Student: The target is a bacterial peptidyl-prolyl cis-trans isomerase: MRILSALAFALASAVPSAQTPAPAKLPAPPDVAAPPADATKTVSGLATKVITPGTGKDHPAKDDVVTVHYTGWKTDGTMFDSSVARGKPSSFGVARVIAGFGEGLQLMVPGEKRRLWIPEALAYKGQREPKGMLVFDVQLIDIPTHAPPDVKAPPTDAKKTASGLAYRMLQQGTGGRHPRSNSQVQVHYTGWTTDGKMFDSSVVRGQPAEFALDGVIAGWTEGLQLMFEGEKTRFWIPEKLAYGGKQAPYGLLVFDVELLKIQ

The starting nanobody is: QVQLQESGGGLVQPGGSLRLSCAASGSVSSFLAIGWYRQVPGKERELVATIFRANSTEFADSARGRFTISRGNAKNTVYLQMNNLKPEDTAVYYCWSLKNLNPSDSTWGQGTQVTVSS

Predicted structure:
């Protein structure tokens, strides 16, 4: 994992992306200048405050990847970076971001929003912009490296097809048509073996993947034809619809797939 | 077409170590899976170890704890470090890769002989 990627993620761009409208500046929190008296300080000097409790139970570990919304300000209230302003979440390796942000992430659970006051020693250390203490609002959306709770087998209420493919919708789509068996699709996906180990993820890579549906495992070819654009669905793909026990990855494979576009 | 070239096989005494190398024609971090299978004459190839694009690994039970798999500093290289070798580890070791989700995207190297004898 490259340190340069962490530095690129943590730096605010003063120039809007050519692919987005000029981002709206998000107002700084009222306590941007310094941590309030009710903030919790860690032994490292990081100060934090929970803004919205989460509903998840697991904390990111140092070797995890997280999906977040975040906004960063300097203590004078100047916004230097925001995934909220860009309109889509960002994914980061916990070890790839500045130390204070990574420590703050490891205190959180999914669904939680937390404010971080990151001392300069836990940020860029005065060696580059932005300098000084940095303040972030971070919402932890997901830890994609964590296997779903039902990774070992489909739950009893999962839908099943005649082939034995099992699935459950996680997010309803907005589109009105399905891919065909020979469609090109753009997706985000993450795949696990039943022991909970992730073997592949476009979310970790930070960009969507594109596939011809006639050039993937049979469970994908069938499963994605059940989806609409914008839908996110979990698939439990029996070995016979995956790699057939002939090569790794072996066994039943579990995928979360978000269908972004039928091309 | 992915090309894979193994090296590092040879003769070793029981309890010894060997390091196998696989050089690929492309960046190994872009492959969904890359790793090692082995074959004893008269038997089917069996998994030894693989590393996945997401950095998790899978090992055969016989290899777990004795072997490690890693990507090299060169982006096209994967290594199998084999420690505490036993006579039953004697086999031809093949590098293997799976480029993407299509099962037919798999590729095999030509193999390297590992012989563990007292």
């Amino acid at each position: 994992m490259r340190i340069l990627s962490a530095l690129a993620f943590a730096l605010a761009s003063a120039v809007p992306s050519a692919q987005t409208p000029a981002p709206a500046k998000l107002p700084a929190p009222p306590d941007v200048a310094a941590p309030p008296a009710d903030a919790t300080k860690t032994v490292s000097g990081l100060a934090t405050k929970v803004i919205t409790p989460g509903t998840g139970k697991d904390h990111p570990a140092k070797d995890d990847v997280v999906t977040v919304h975040y906004t960063g300000w300097k203590t004078d209230g100047t916004m230097f970076d925001s995934s909220v302003a860009r309109g889509k979440p960002s994914s980061f390796g916990v070890a790839r971001v500045i130390a204070g942000f990574g420590e703050g992430l490891q205190l959180m659970v999914p669904g939680e929003k937390r404010r971080l006051w990151i001392p300069e020693a836990l940020a860029y250390k005065g060696q580059r912009e932005p300098k000084g203490m940095l303040v972030f609002d971070v919402q932890l959306i997901d830890i994609p490296t964590h296997a779903p709770p039902d990774v070992k087998a489909p739950p009893t209420d999962a839908k099943k097809t005649a082939s034995g493919l099992a699935y459950r919708m996680l997010q309803q789509g907005t589109g009105g048509r399905h891919p065909r068996s020979n469609s090109q699709v753009q997706v985000h996906y993450t795949g696990w073996t039943t022991d909970g180990k992730m073997f592949d993820s476009s979310v970790v890579r930070g960009q969507p993947a594109e596939f011809a549906l006639d050039g993937v495992i049979a469970g994908w070819t069938e499963g994605l034809q059940l989806m609409f654009e914008g839908e996110k669905t979990r698939f439990w793909i029996p070995e016979k619809l995956a790699y057939g026990g002939k090569q790794a990855p072996y066994g039943l494979l579990v995928f979360d797939v978000e269908l972004l576009k039928i091309q | 077409q992915v090309q894979l070239q193994e090296s590092g096989g040879g003769l070793v005494q029981p309890g010894g170590s060997l390091r196998l190398s696989c050089a690929a024609s492309g960046s190994v971090s872009s492959f969904l899976a890359i790793g090692w299978y082995r074959q004893v004459p008269g038997k089917e190839r069996e998994l030894v170890a693989t590393i996945f694009r997401a950095n998790s690994t899978e090992f055969a039970d016989s290899a777990r704890g004795r072997f490690t798999i890693s990507r090299g500093n060169a982006k096209n290289t994967v290594y199998l470090q084999m420690n505490n070798l036993k006579p039953e580890d004697t086999a031809v070791y093949y590098c293997w890769s799976l480029k993407n989700l299509n099962p037919s995207d798999s590729t095999w190297g030509q193999g390297t002989q590992v012989t563990v004898s007292s």

Tutor: All the structures and binding effects discussed here are computed predictions, not measurements.

Student: Numbering each chain sequentially, what comes of changing the binder's glutamate 58 to leucine and asparagine 100 to aspartate?

Tutor: The pair is predicted to stabilize the complex, so this mutant becomes the parent sequence. In CDR2, Glu58 only grazes the target's Ala248 and Tyr250, whereas Leu58 rests against Tyr250, a sensible partner for a hydrophobic side chain. In CDR3, Asp100 sits closer to the target's Phe211, though near the like charge of its Asp200. Neither edit can take the credit alone.

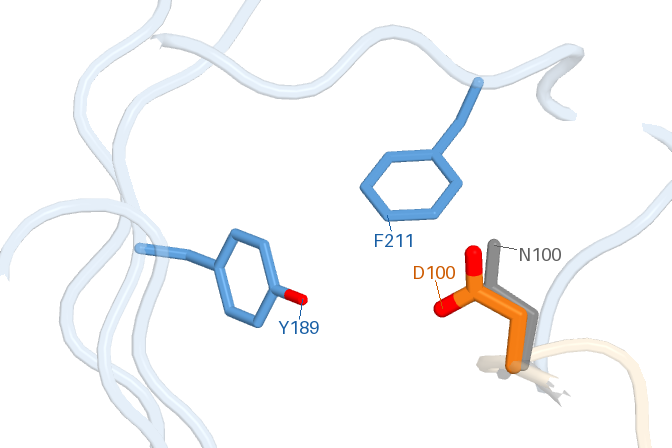
Asparagine 100 to aspartate near the target's Tyr189 and Phe211, with the old side chain gray, the new one orange and target residues blue. Dashes in these pictures mark polar contacts in a single prediction; a bond that most other predictions lack is treated as absent in the text.

Student: What about leucine 58 to proline?

Tutor: That is a large predicted loss. Pro58 has no lasting contact with the target, and neighboring Thr57 loses its backbone hydrogen bond to the target's Lys197. Proline's constrained backbone may distort this stretch, besides giving up the contact with Tyr250.

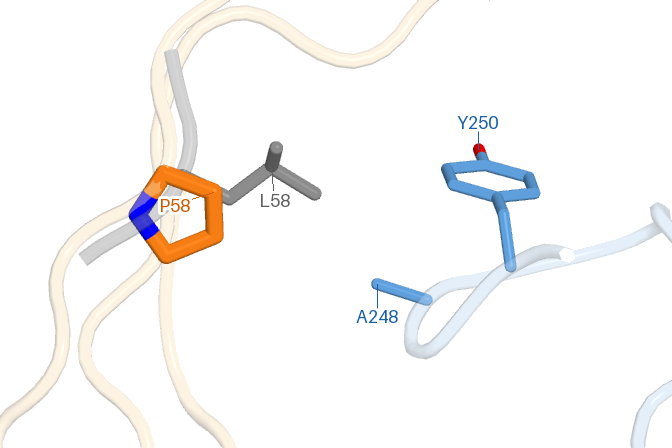
Leucine 58 to proline, with the target's Ala248 and Tyr250.

Student: And leucine 98 to phenylalanine with aspartate 100 to glutamate?

Tutor: Predicted affinity falls sharply. Phe98 keeps leucine's contact with the target's Tyr243 and reaches Gln247, but Glu100 only brushes Phe211. The binder's Leu101 and Pro103 also lose their hold on Tyr243. The larger side chains may displace CDR3, though either could be responsible.

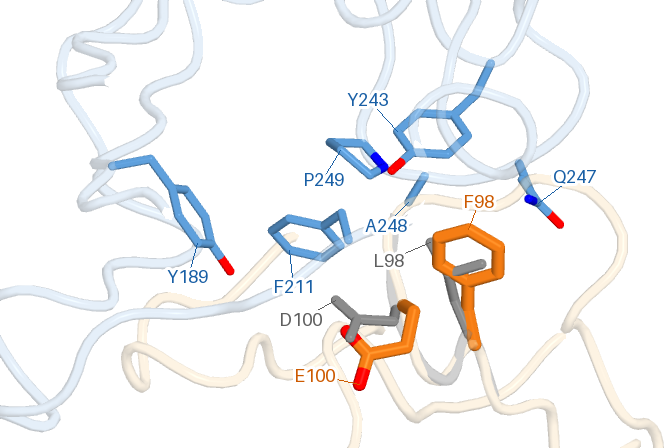
Leucine 98 to phenylalanine and aspartate 100 to glutamate, near the target's Phe211, Tyr243 and Gln247.

Student: How does leucine 98 to arginine fare?

Tutor: It is predicted to bind more tightly and becomes the parent sequence. Arg98 still lies against the target's Tyr243 and adds a hydrogen bond to the backbone of Ala248. Its long stem probably stands in for leucine while its polar tip supplies the bond. That apparently outweighs losses elsewhere, including hydrogen bonds from the binder's Arg53 to Tyr189 and from Leu101 to Tyr243.

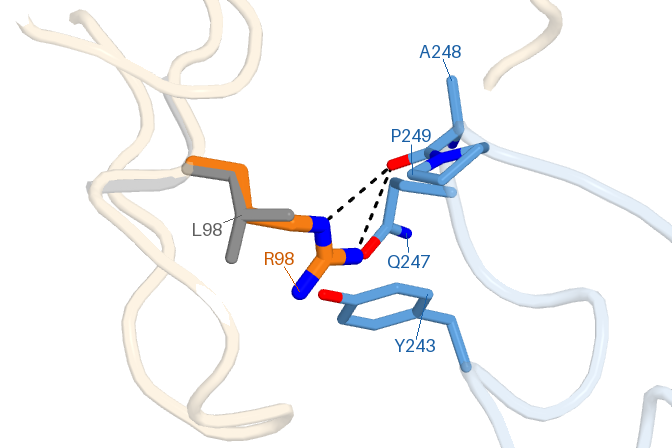
Leucine 98 to arginine, with the target's Tyr243, Gln247, Ala248 and Pro249.

Student: What does threonine 57 to aspartate do?

Tutor: Predicted affinity is essentially unchanged, and the parent sequence stays. Both residues hydrogen-bond to the target's Lys197 through their own backbone, which likely makes the side chain unimportant. The new negative charge forms no salt bridge with that lysine.

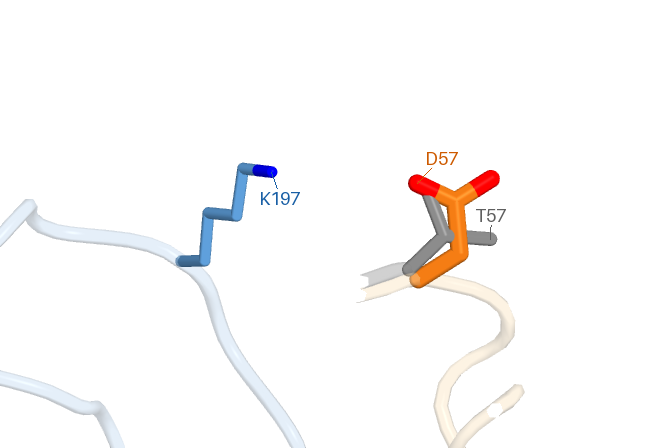
Threonine 57 to aspartate beside the target's Lys197.

Student: Suppose we change tryptophan 96 to serine and asparagine 102 to methionine?

Tutor: Together they are predicted to destabilize the complex severely. Trp96 lays its broad ring against the target's Gln247 and Ala248, while little Ser96 hardly reaches Gln247. Met102 loosens asparagine's contact with Gly215, and the binder's Tyr37 loses its hydrogen bond to Tyr250. Both edits remove close contact, so either may contribute.

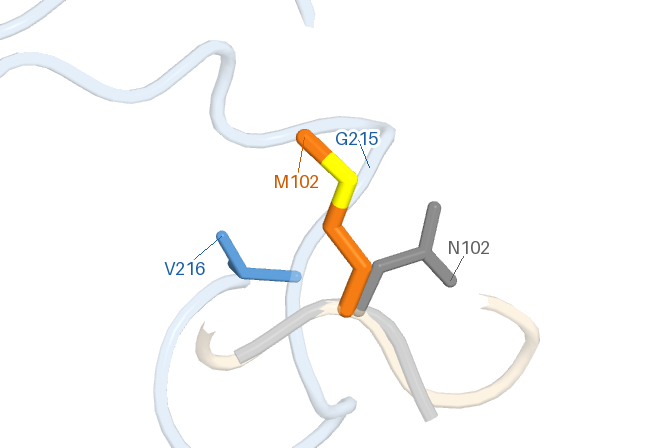
Asparagine 102 to methionine, with the target's Gly215 and Val216.

Student: What about arginine 98 to tyrosine plus leucine 101 to tyrosine?

Tutor: The predicted effect is strongly negative, and no reliable binding arrangement emerges, so the new contacts are unknown. In the parent sequence, Leu101 nestles among the target's Phe211, Val216, Trp220 and Phe255. Tyrosine may be too bulky or polar for that hydrophobic pocket, but the mutant also gives up Arg98, which bonds to Ala248.

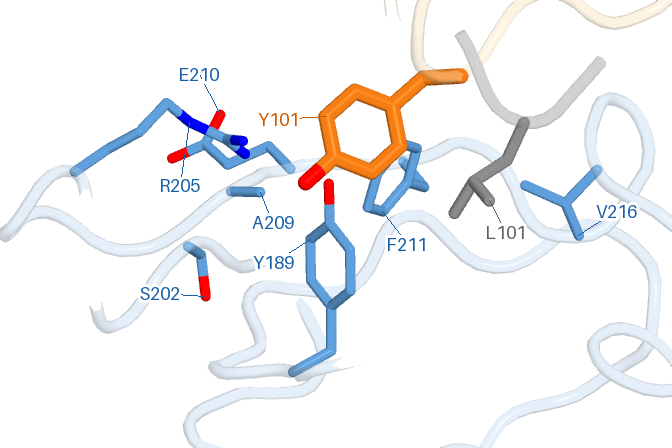
Leucine 101 to tyrosine, laid onto the parent sequence's pose near the target's Tyr189, Phe211 and Val216.

Student: And leucine 58 to phenylalanine?

Tutor: This mutant is predicted to bind far more weakly. Phe58 meets the target's Tyr250 as leucine does, but the binder's Trp96 loses touch with Ala248, and its Trp108 with Gln247. The ring may shift how the binder sits against this target loop, although the contacts don't fully explain so large a drop.

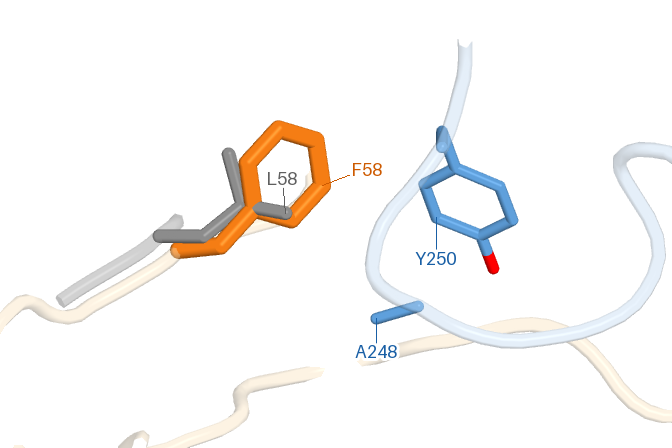
Leucine 58 to phenylalanine, with the target's Ala248 and Tyr250.

Student: What happens with arginine 98 to phenylalanine and leucine 101 to phenylalanine?

Tutor: Again there is a large predicted loss, with no trustworthy placement on the target. These rings lack tyrosine's hydroxyl, so polarity alone seems unlikely to explain the earlier result. Crowding in Leu101's pocket, losing arginine's hydrogen bond, or both would fit the two mutants.

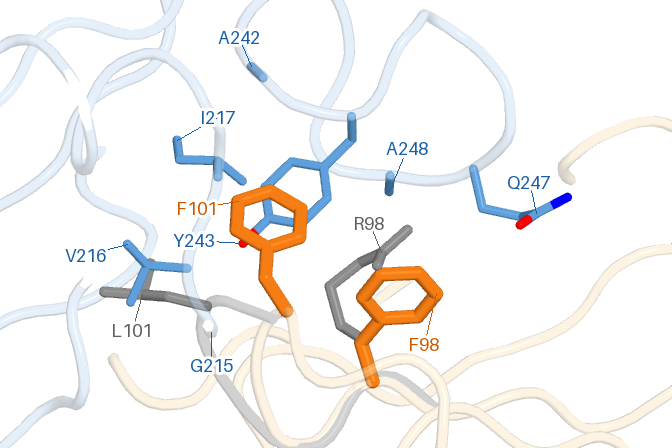
Arginine 98 and leucine 101 to phenylalanine, laid onto the parent sequence's pose near the target's Val216, Ile217, Tyr243 and Ala248.

Student: How about threonine 50 to leucine with aspartate 100 to tyrosine?

Tutor: Predicted affinity falls steeply. Before and after, binder position 50 only skims the target's Ala248, and position 100 only skims Tyr243. CDR3 even gains hydrogen bonds to Tyr243 and Gly215, so the contacts don't account for this result.

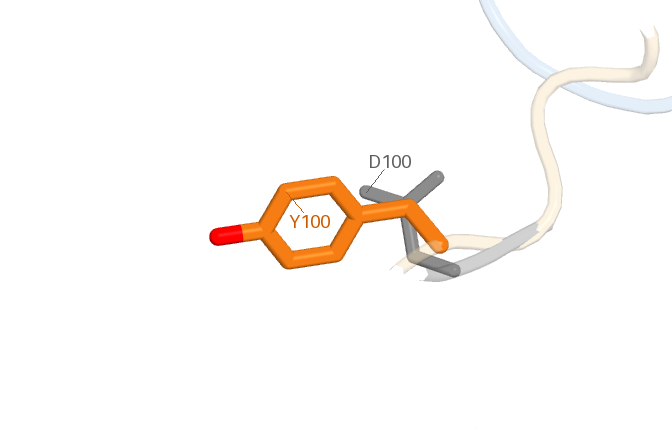
Aspartate 100 to tyrosine, with no target residue close enough to be drawn.

Student: And arginine 98 to lysine together with proline 103 to arginine?

Tutor: The predicted effect is negative. Lys98 stays against the target's Tyr243, but hydrogen-bonds to Gln247 instead of Ala248. Arg103 keeps proline's contacts with Val216 and Ile217 and bonds to the backbones of Gly215 and Val216, yet it leaves Tyr243. The binder's Leu101 also slips off Val216. The new bonds apparently don't compensate for the altered fit.

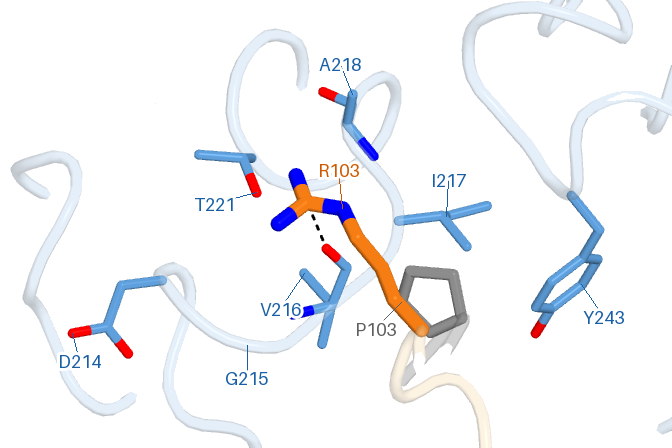
Proline 103 to arginine, with the target's Gly215, Val216, Ile217 and Tyr243.

Student: What of threonine 50 to serine and threonine 57 to leucine?

Tutor: The predicted effect is neutral, so neither edit is kept. Ser50 gives up only a marginal contact with the target's Ala248, and Leu57 preserves the backbone hydrogen bond to Lys197. This supports the idea that position 57 works through its main chain.

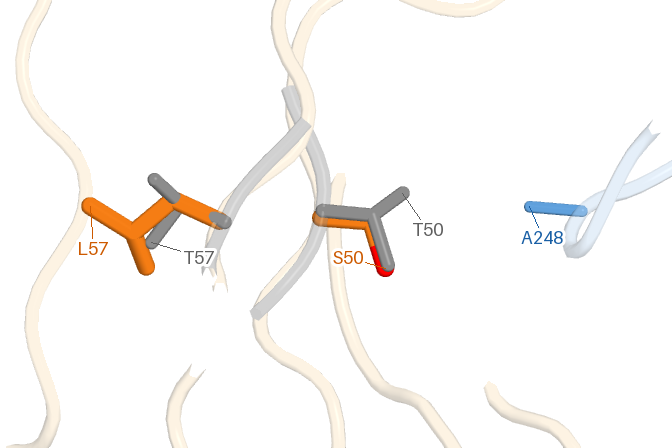
Threonine 50 to serine and threonine 57 to leucine, with the target's Ala248.

Student: What follows from alanine 54 to glutamine and serine 56 to valine?

Tutor: They are predicted to destabilize the complex greatly. Gln54 keeps alanine's neighbors on the target and reaches Val204, but both it and the binder's Arg53 lose their backbone hydrogen bonds with Phe199. Val56 touches Lys197 but lacks serine's hydroxyl, and the bond to Met198's backbone disappears, as does Thr57's to Lys197. Small residues probably let CDR2 approach closely enough to make these bonds.

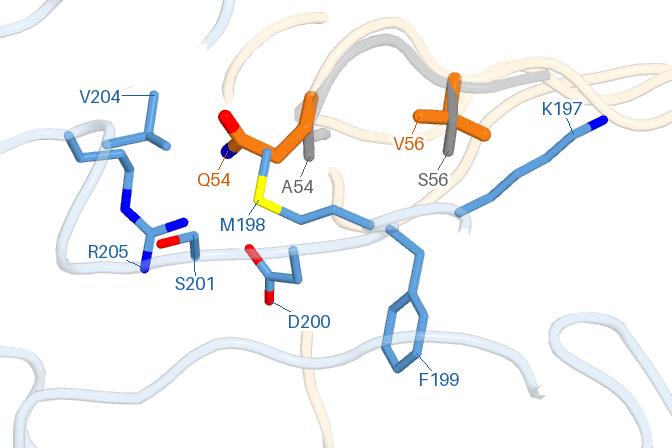
Alanine 54 to glutamine and serine 56 to valine, near the target's Lys197, Met198, Phe199 and Val204.

Student: And proline 103 to isoleucine?

Tutor: That is a predicted loss. Ile103 keeps contact with the target's Tyr243 and gains a backbone hydrogen bond with Gly215, but leaves Val216 and Ile217. The binder's Leu101 also loses its contact with Val216 and its backbone bond with Ile217. Since Leu101 shifts in the Arg103 mutant too, proline's rigidity may help position it.

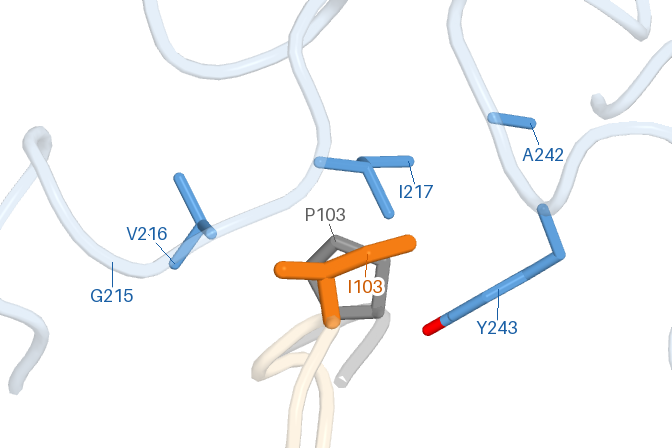
Proline 103 to isoleucine, with the target's Gly215, Val216, Ile217 and Tyr243.

Student: Which design comes out best overall?

Tutor: The one combining glutamate 58 to leucine, leucine 98 to arginine and asparagine 100 to aspartate. It is predicted to bind far more tightly than the starting nanobody, with a confidently modelled interface.

Its sequence is: QVQLQESGGGLVQPGGSLRLSCAASGSVSSFLAIGWYRQVPGKERELVATIFRANSTLFADSARGRFTISRGNAKNTVYLQMNNLKPEDTAVYYCWSRKDLNPSDSTWGQGTQVTVSS

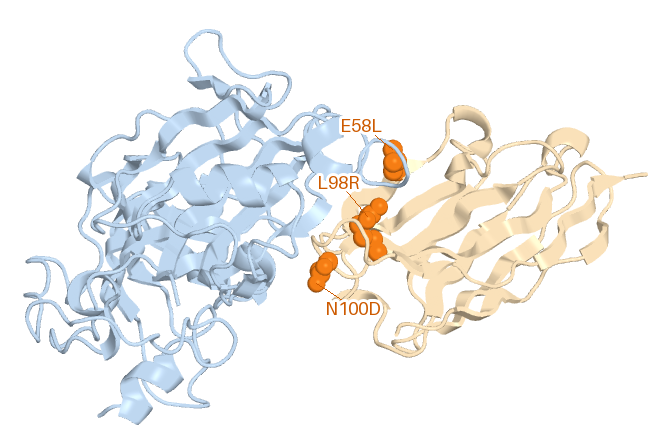
The whole final complex, with the target pale blue, the binder pale orange and side chains that differ from the start as orange spheres.

Student: So what does this target want from a binder?

Tutor: In CDR3, the predictions favor leucine at 101 in the pocket formed by the target's Phe211, Val216, Trp220 and Phe255, supported by proline at 103. At 98 they favor arginine, which can both lie against Tyr243 and bond to Ala248's backbone.

Along the target loop from Gln247 to Tyr250, they favor a medium hydrophobic residue at binder position 58, with aromatic Tyr37, Phe52 and Trp96 retained, though only position 58 is varied alone. In CDR2, small Ala54 and Ser56 appear to suit close hydrogen bonding to the target's backbone, beside Arg53's salt bridge with Asp200. Position 57 tolerates varied side chains.

They argue against proline or phenylalanine at 58 and against replacing Pro103. On the weaker evidence of paired edits, they also disfavor aromatic rings at 98 and 101, larger residues at 54, 56 and 100, and a small one at 96.